The target is a DUF4160 domain-containing protein from Actinomycetota.

Target sequence: MSPRWATVGGAGLYFYASEPHQRPHVDVVGPDWNAKIALDTFEVLVSSGKVPPKVIRRTVELLREHQDEAIAAFHATGEHRFPGTLESGENDRD

Starting antibody Fv, with heavy and light chains each numbered sequentially: VH: EVQLVESGGGLVQPGGSLRLSCAASGYKYKLIQIHWVRQAPGKGLEWVGMIVLYSGFKRFNPNFKDRFTISADTSKNTAYLQMNSLRAEDTAVYYCATFDLKEMTLDYWGQGTLVTVSS VL: DIQMTQSPSSLSASVGDRVTITCKSSQSIYNYYFGENYLAWYQQKPGKAPKLLIYWASSLQSGVPSRFSGSGSGTDFTLTISSLQPEDFATYYCQQSNSYPLTFGQGTKVEIK

Backbone model:
């Protein structure tokens, strides 16, 4: 069970236990859609459902500001440690 | 602030090899992207490829993929452009540049290093 | 690959002139997720590295004089210098970063008349 790291526009941002060799990424999960975003280029790697562009844009804006924290959370999860939660910011202004 | 220093240019014979270095400093994050761009004498700019220092993620201009490789040494904050099977048309100034992930632009450039491929 | 075509290849102008350079991409460079056209303009003087002027087609980079402006969307873009200054005689390049490989226009040389 993966804890929610942050929230953007009603979508949860999660890090799941993953292969140690995987490119650093975050899962963005909405009600009927999801996307994976690379933490090194902020490209959308994989998506399913009708992904709202506004939510992706706001997510990447948050990730740019907290990139070191997101990468640390990804690696912590890959090492089977708690990734924490993003402590501050305005990622939930919806 | 961000500074980039290219080195390793020089005169090389056709069919030869050369390794260029791009040492980066003054940035806050490990995730600096280094792009290589070249310019033949009197010609325009041509993108060669890129690497993200932290992750090793890379992309190449297909015209160079089989002869050029890009690598990095994160402990030295340095990217490398290895050029093999050099041809006269590879004569150019080679720049490295950083990439701004918000603006999606090449924002800081090195001074360039000249590679001359001649008999 | 997205090809970038600049026009004209060169032009001659006097100090004080209004200069317009166009750039056309072979396909749209509008980014779906960010709502921006990933089109940059660079200035290059002989013996120097290029210098970024404009990002997102129309946003002026910090420290660039306000006489420079960019416009356009999709596939058609324009760089304008409203009143040409002596330091503006240079070669100008457009460049797209919406998809790999990154590609430049062939350049436009602005010369003293």
């Amino acid at each position: 069970m993966s804890p929610r790291w942050a929230t953007v526009g009603g979508a949860g941002l999660y890090f799941y236990a993953s292969e140690p060799h995987q490119r650093p990424h975050v899962d963005v999960v909405g009600p009927d859609w999801n996307a994976k975003i690379a933490l090194d280029t902020f490209e959308v790697l994989v998506s399913s459902g009708k992904v709202p562009p506004k939510v992706i844009r706001r997510t990447v804006e948050l990730l740019r500001e907290h990139q070191d924290e997101a990468i640390a959370a990804f690696h912590a999860t890959g090492e089977h440690r708690f990734p924490g939660t993003l402590e501050s910011g305005e990622n939930d202004r919806d | 602030e961000v500074q980039l220093v290219e080195s390793g240019g020089g005169l090389v014979q056709p069919g030869g090899s050369l390794r260029l270095s791009c040492a980066a400093s003054g940035y806050k994050y490990k995730l600096i992207q280094i792009h290589w761009v070249r310019q033949a004498p009197g010609k325009g700019l041509e993108w060669v490829g890129m690497i993200v220092l932290y992750s090793g993620f890379k992309r190449f201009n297909p015209n160079f993929k089989d002869r050029f490789t890009i690598s990095a040494d994160t402990s030295k904050n340095t990217a490398y452009l290895q050029m093999n099977s050099l041809r006269a048309e590879d004569t150019a100034v080679y720049y490295c540049a950083t990439f701004d992930l918000k603006e999606m632009t090449l924002d800081y450039w090195g001074q360039g290093t000249l590679v001359t491929v001649s008999s | 690959d997205i090809q970038m075509t600049q026009s004209p290849s060169s032009l001659s102008a006097s100090v004080g002139d209004r200069v317009t350079i166009t750039c056309k991409s072979s396909q749209s460079i509008y980014n779906y997720y960010f709502g921006e056209n990933y089109l940059a303009w660079y200035q290059q003087k002989p013996g120097k590295a290029p210098k970024l002027l404009i990002y997102w087609a129309s946003s002026l980079q910090s420290g660039v004089p306000s006489r420079f402006s960019g416009s356009g969307s999709g596939t058609d873009f324009t760089l304008t210098i409203s009143s040409l200054q002596p330091e503006d005689f240079a070669t100008y390049y457009c460049q797209q970063s919406n998809s790999y490989p990154l590609t430049f226009g062939q350049g436009t040389k602005v010369e003293i008349k």

Every structure here is computed, and every binding outcome is inferred from those structures rather than measured.

What does light E36M, a swap of glutamate for methionine in CDR-L1, do to the starting design?

Prediction: Binding is essentially unchanged. Neither side chain keeps a lasting contact with the target, which probably explains why removing the negative charge matters so little. The starting sequence remains the working design.

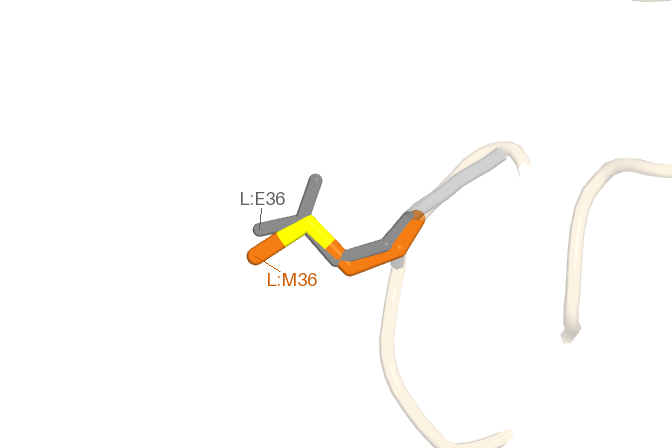
Light E36M, with the old side chain in gray and the new one in orange; target residues, blue in these close-ups, are too distant to be drawn here. In every panel, a dashed line is a polar contact in that particular model; the text counts only contacts that most of the models share.

How does a variant combining heavy F57E/L101Y with light Y32F fare?

Prediction: It is expected to bind far worse, and is dropped. In the working design, heavy F57 in CDR-H2 rests against target R23 and T41. Heavy L101 in CDR-H3 lies on target T41 and F42, with a backbone hydrogen bond to R64, while light Y32 in CDR-L1 meets target P53. The variant cannot be placed reliably on the target, so its contacts are unknown, and no single mutation can take the blame.

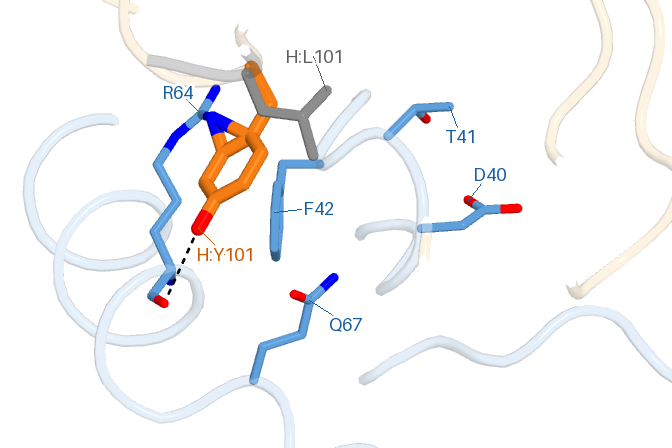
Heavy L101Y, shown with target D40, T41, F42, R64 and Q67.

What happens with heavy F57R alone?

Prediction: A large loss, with no dependable model of the complex. The mutation replaces the ring lying against target R23 and T41 with a flexible, positively charged side chain. Repulsion from R23 could contribute, as could the loss of a flat surface for that arginine to lie against.

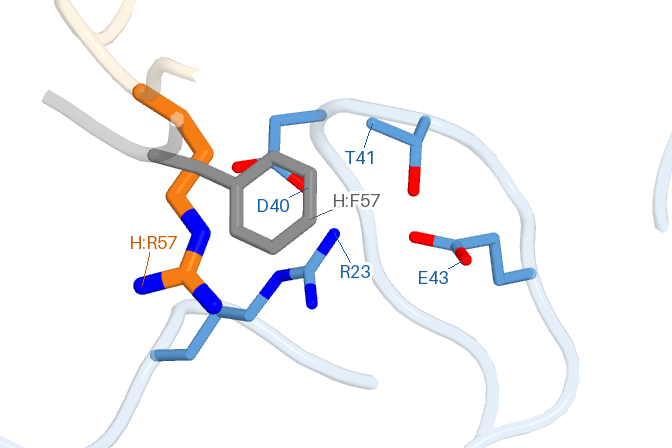
Heavy F57R among target R23, D40, T41 and E43.

And heavy F57G, which removes that side chain altogether?

Prediction: This variant also binds far worse in the model, and its position on the target is uncertain. Glycine has no charge, so repulsion cannot explain both single mutations. The simpler inference is that the phenyl ring's fit against target R23 and T41 matters. The working design keeps heavy F57.

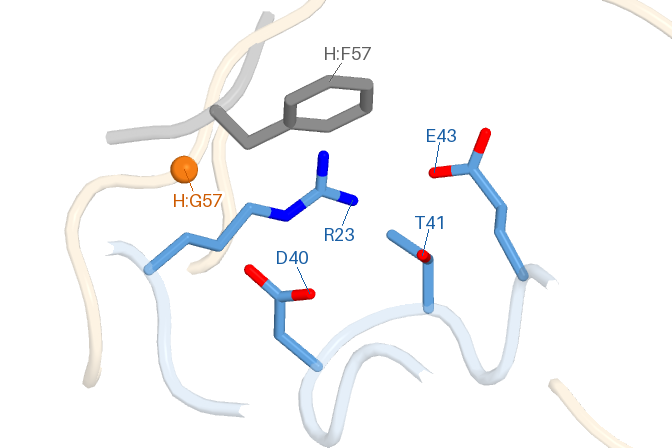
Heavy F57G, with target R23, D40, T41 and E43 around it.

What comes of heavy L31S, which puts a small polar residue into CDR-H1?

Prediction: There is no clear change, so leucine stays. It sits against target D40, Q67 and I71, whereas serine only grazes D40 and Q67. Elsewhere, light Y33 picks up a contact with target P53. Either that compensates, or the leucine contributes less than its contacts suggest.

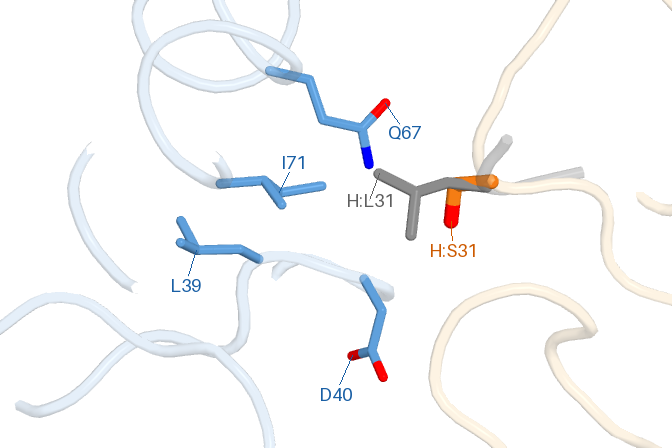
Heavy L31S beside target L39, D40, Q67 and I71.

What if heavy K102F/M104K, in CDR-H3, is combined with light E36M?

Prediction: A gain, and this variant becomes the working design. At heavy 102, lysine touched only target R64, another positive residue. Phenylalanine spreads along the target helix over R57, V60, E61 and R64, where the valine and the carbon stems of the charged side chains offer a surface suited to a ring. Heavy K104 brushes target E43, where methionine had no lasting contact, and light M36 now leans on target R57.

The surroundings shift too. Heavy D100 forms a salt bridge with target R64, and heavy Y29 meets R64 and Q67. Heavy L101 loses its backbone hydrogen bond to R64, while light Y32 and Y33 ease away from target P53 and I56, respectively. Light E36M was neutral alone, but the predicted gain belongs to the combination.

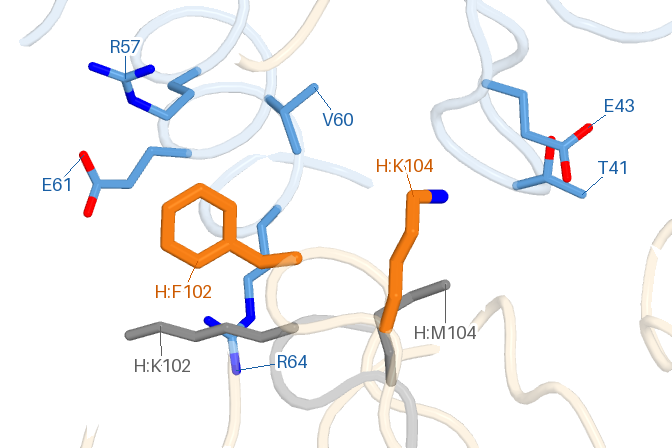
Heavy K102F/M104K with target T41, E43, R57, V60, E61 and R64.

Does heavy Q33N, which shortens a CDR-H1 side chain by one carbon, change anything?

Prediction: The variant is expected to bind better and takes over as the working design. Glutamine only skimmed target D40 and T41, and asparagine has no consistent contact in this model. The shorter amide may be easier to accommodate beside that target loop, but the contacts do not explain the gain.

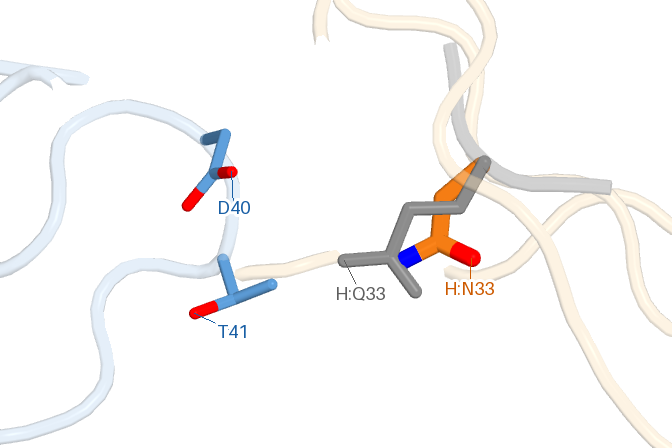
Heavy Q33N near target D40 and T41.

What is the effect of heavy Y29L, also in CDR-H1?

Prediction: Binding stays about level, and the mutation is not kept. Tyrosine hydrogen-bonds to target R64 and rests against R64 and Q67, contacts that leucine gives up. Light Y100 also loses its hydrogen bond to target E43. New contacts may offset this: heavy L31 reaches target D68, heavy V52 meets target D40, and heavy N33 hydrogen-bonds to the D40 backbone.

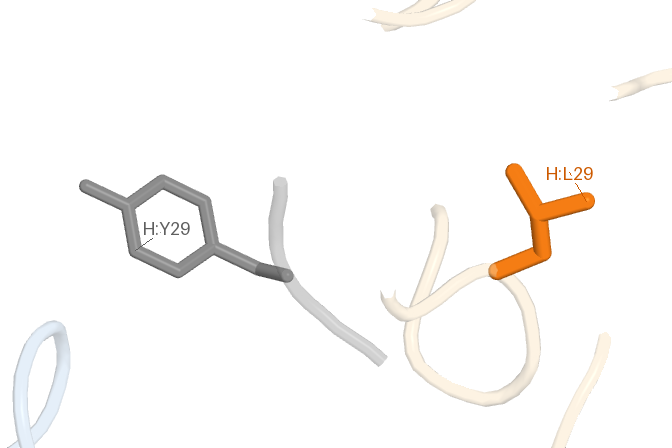
Heavy Y29L, with the old binder laid onto the new pose and no target residue near enough to draw.

How about a larger ring in CDR-H2, with heavy Y54W?

Prediction: Neither a gain nor a loss. Tyrosine touches target I71 and hydrogen-bonds to H75. Tryptophan gives up that bond but covers target P24 and D40 as well as I71, and heavy V52 also meets D40. Broader packing seems to balance the missing polar contact. The working design keeps tyrosine.

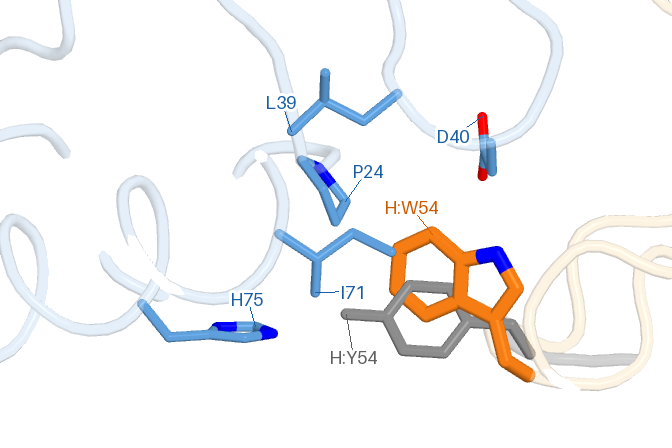
Heavy Y54W with target P24, L39, D40, I71 and H75.

What follows when heavy S55R and light Y32E/Y33K bring charges into CDR-H2 and CDR-L1?

Prediction: Modelled binding falls sharply, and the variant is set aside. Beforehand, heavy S55 hydrogen-bonds to target D40, and light Y32 lightly touches target P53. Light Y33 lies against target V44, S47 and V51, with a hydrogen bond to S47. Lysine would plausibly suit those valines poorly, but no reliable bound arrangement emerges, and this variant cannot separate the mutations.

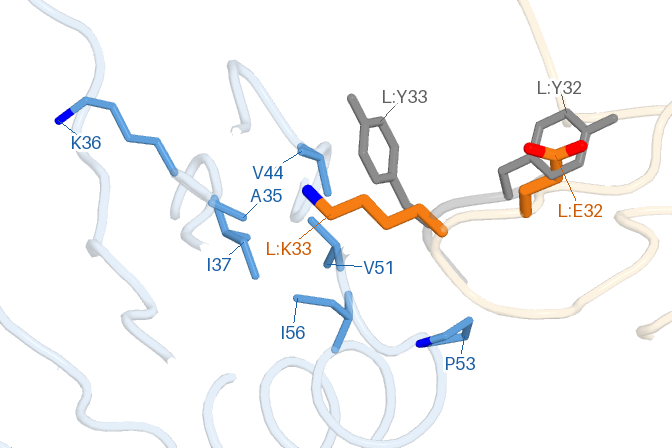
Light Y32E/Y33K laid onto the earlier design's pose, with target residues including V44, V51, P53 and I56.

What does heavy S55R do by itself?

Prediction: It makes little difference and is not carried forward. Arginine trades serine's hydrogen bond to target D40 for one to the backbone of target Q22. Heavy N33 and V52 take up contacts with D40, although heavy R59 ends up near the like charge of target R23. This suggests that the previous loss came from the light-chain mutations, alone or together with S55R.

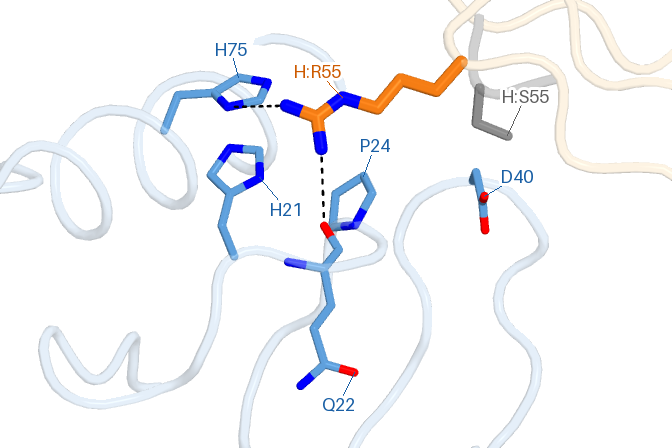
Heavy S55R alongside target H21, Q22, P24, D40 and H75.

Where do the conservative mutations heavy L31I/F102Y and light N98Q lead?

Prediction: To roughly the same binding, so the working design stands. Heavy I31 retains target Q67 and I71 but loses leucine's contacts with D40 and F42 and the backbone hydrogen bond to Q67. Heavy Y102 covers the same helical patch as phenylalanine and adds a hydrogen bond to target E61, while heavy K104 gains one to the target T41 backbone. Light 98, in CDR-L3, has no lasting contact either way. Small gains and losses may be cancelling.

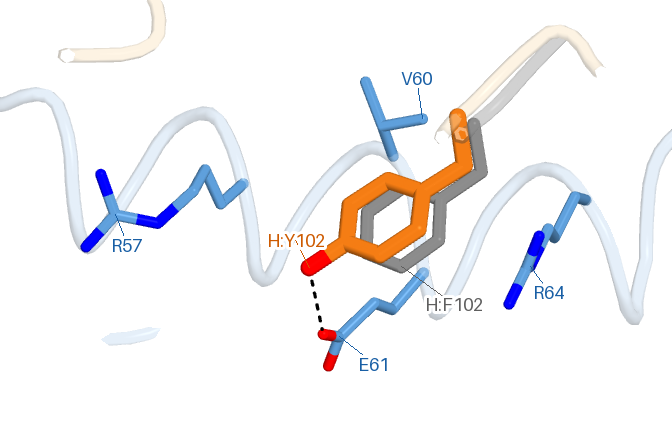
Heavy F102Y against target R57, V60, E61 and R64.

How does the design respond to light F34V, a smaller hydrophobic residue in CDR-L1?

Prediction: Binding holds about steady. Phenylalanine spans target V44, I56, R57 and V60, while valine touches only R57. Both make a backbone hydrogen bond to R57, which may help, but the contacts leave it unclear why losing so much packing costs so little. Phenylalanine is retained.

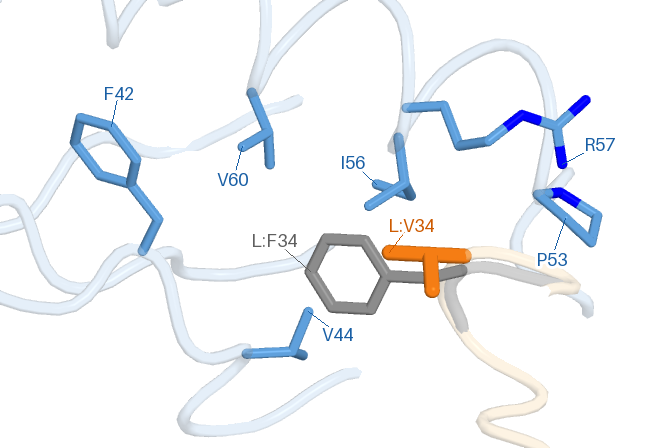
Light F34V with target F42, V44, P53, I56, R57 and V60.

What about the neighbouring position, with light Y33L?

Prediction: This variant binds better in the model and becomes the working design. Leucine keeps the contacts with target V44 and V51 and lets go of S47, hydrogen bond included. Heavy V52 also settles against target D40. A compact aliphatic side chain may fit the valines more comfortably, and a hydrogen bond can be worth little when water offers an alternative partner.

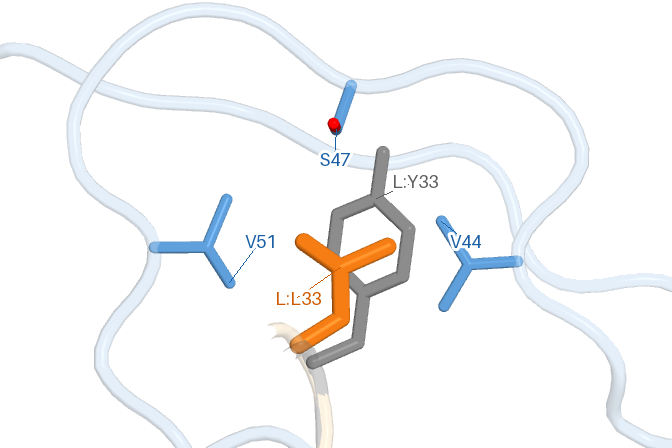
Light Y33L beside target V44, S47 and V51.

With that leucine in place, what does light F34W do?

Prediction: A large loss, so light F34 stays. Tryptophan keeps target I56, V60 and the backbone hydrogen bond to R57, but no longer nestles against V44 or R57. Across the interface, heavy Y29 loses target Q67 and heavy L31 loses target D40 and F42, though heavy K30 gains target D68. Since valine was tolerated earlier, excess bulk shifting the binder is a likelier cause than lost local packing.

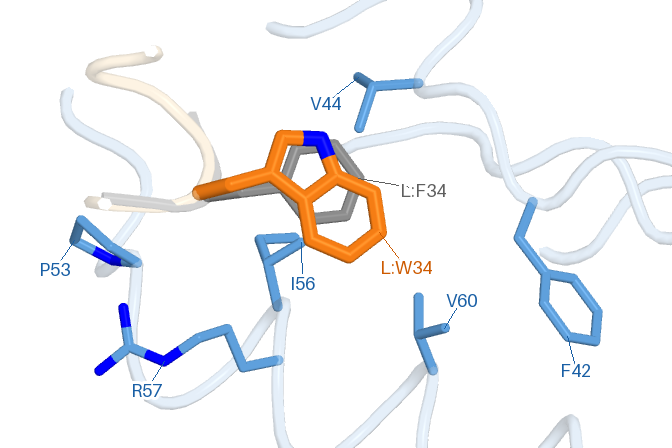
Light F34W among target F42, V44, P53, I56, R57 and V60.

What happens when heavy F102R puts arginine into CDR-H3?

Prediction: The variant is expected to bind much worse and is discarded. Arginine touches only target R64, as the original lysine did, leaving R57, V60 and E61. Heavy Y29, L31 and Y54 also lose target Q67, F42 and P24, respectively. Taken with lysine, phenylalanine and tyrosine at this position, the result suggests that this arginine-flanked patch prefers a ring to another positive charge.

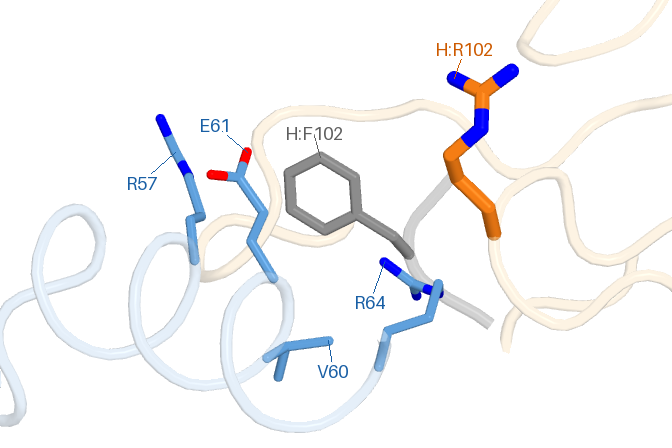
Heavy F102R with target R57, V60, E61 and R64.

How does heavy Y29L fare now that the working design carries light L33?

Prediction: Again there is no appreciable change, and tyrosine stays. Its contact with target Q67 disappears, and leucine makes no steady replacement. Heavy L31 exchanges target D40 and F42 for D68, and heavy Y54 loses target P24. Several of these contacts also vanished with light F34W and heavy F102R, so they probably do not explain those predicted losses on their own.

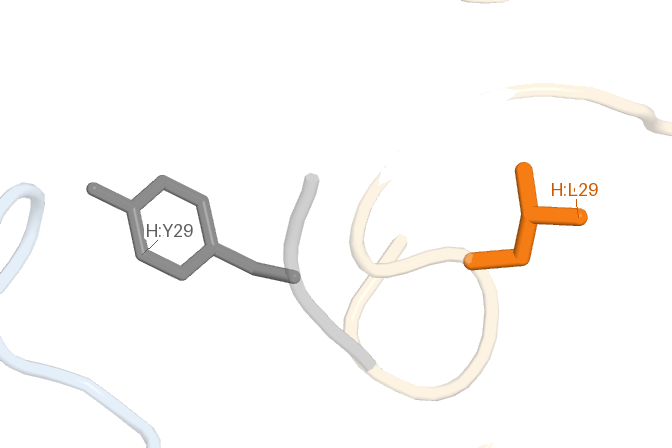
Heavy Y29L, with the old binder superimposed on the new pose and no target residue within drawing range.

The best design overall carries heavy Q33N/K102F/M104K and light Y33L/E36M. It is predicted to bind far better than the start, with moderate confidence in the modelled interface.

Final sequence: VH: EVQLVESGGGLVQPGGSLRLSCAASGYKYKLINIHWVRQAPGKGLEWVGMIVLYSGFKRFNPNFKDRFTISADTSKNTAYLQMNSLRAEDTAVYYCATFDLFEKTLDYWGQGTLVTVSS VL: DIQMTQSPSSLSASVGDRVTITCKSSQSIYNYLFGMNYLAWYQQKPGKAPKLLIYWASSLQSGVPSRFSGSGSGTDFTLTISSLQPEDFATYYCQQSNSYPLTFGQGTKVEIK

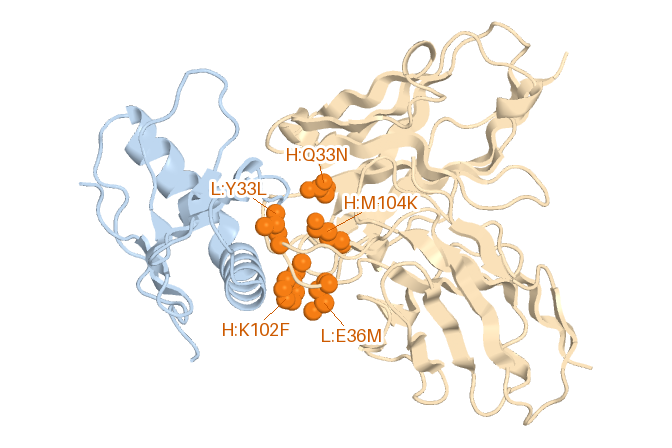
The whole final complex, with the target in pale blue, the binder in pale orange and side chains that differ from the start as orange spheres.

For this target, the predictions favor aromatic rings laid against its arginines: phenylalanine at heavy 57 for target R23 and T41, and phenylalanine, or perhaps tyrosine, at heavy 102 for the helix face from R57 to R64. They favor moderately sized hydrophobic residues in CDR-L1, with leucine at light 33 against target V44 and V51, and phenylalanine or valine at light 34. At heavy 33 they prefer the shorter asparagine, which hydrogen-bonds to the target D40 backbone in the final model.

Heavy L101 against target T41 and F42, the heavy D100 salt bridge to target R64, and light M36 on target R57 support this core, though their individual contributions are unresolved. Heavy 29, 31, 54 and 55 tolerated the single mutations tried. The predictions argue against removing the ring at heavy 57, placing a positive charge at heavy 102, enlarging light 34 to tryptophan and, less certainly, putting charges at light 32 and 33 together.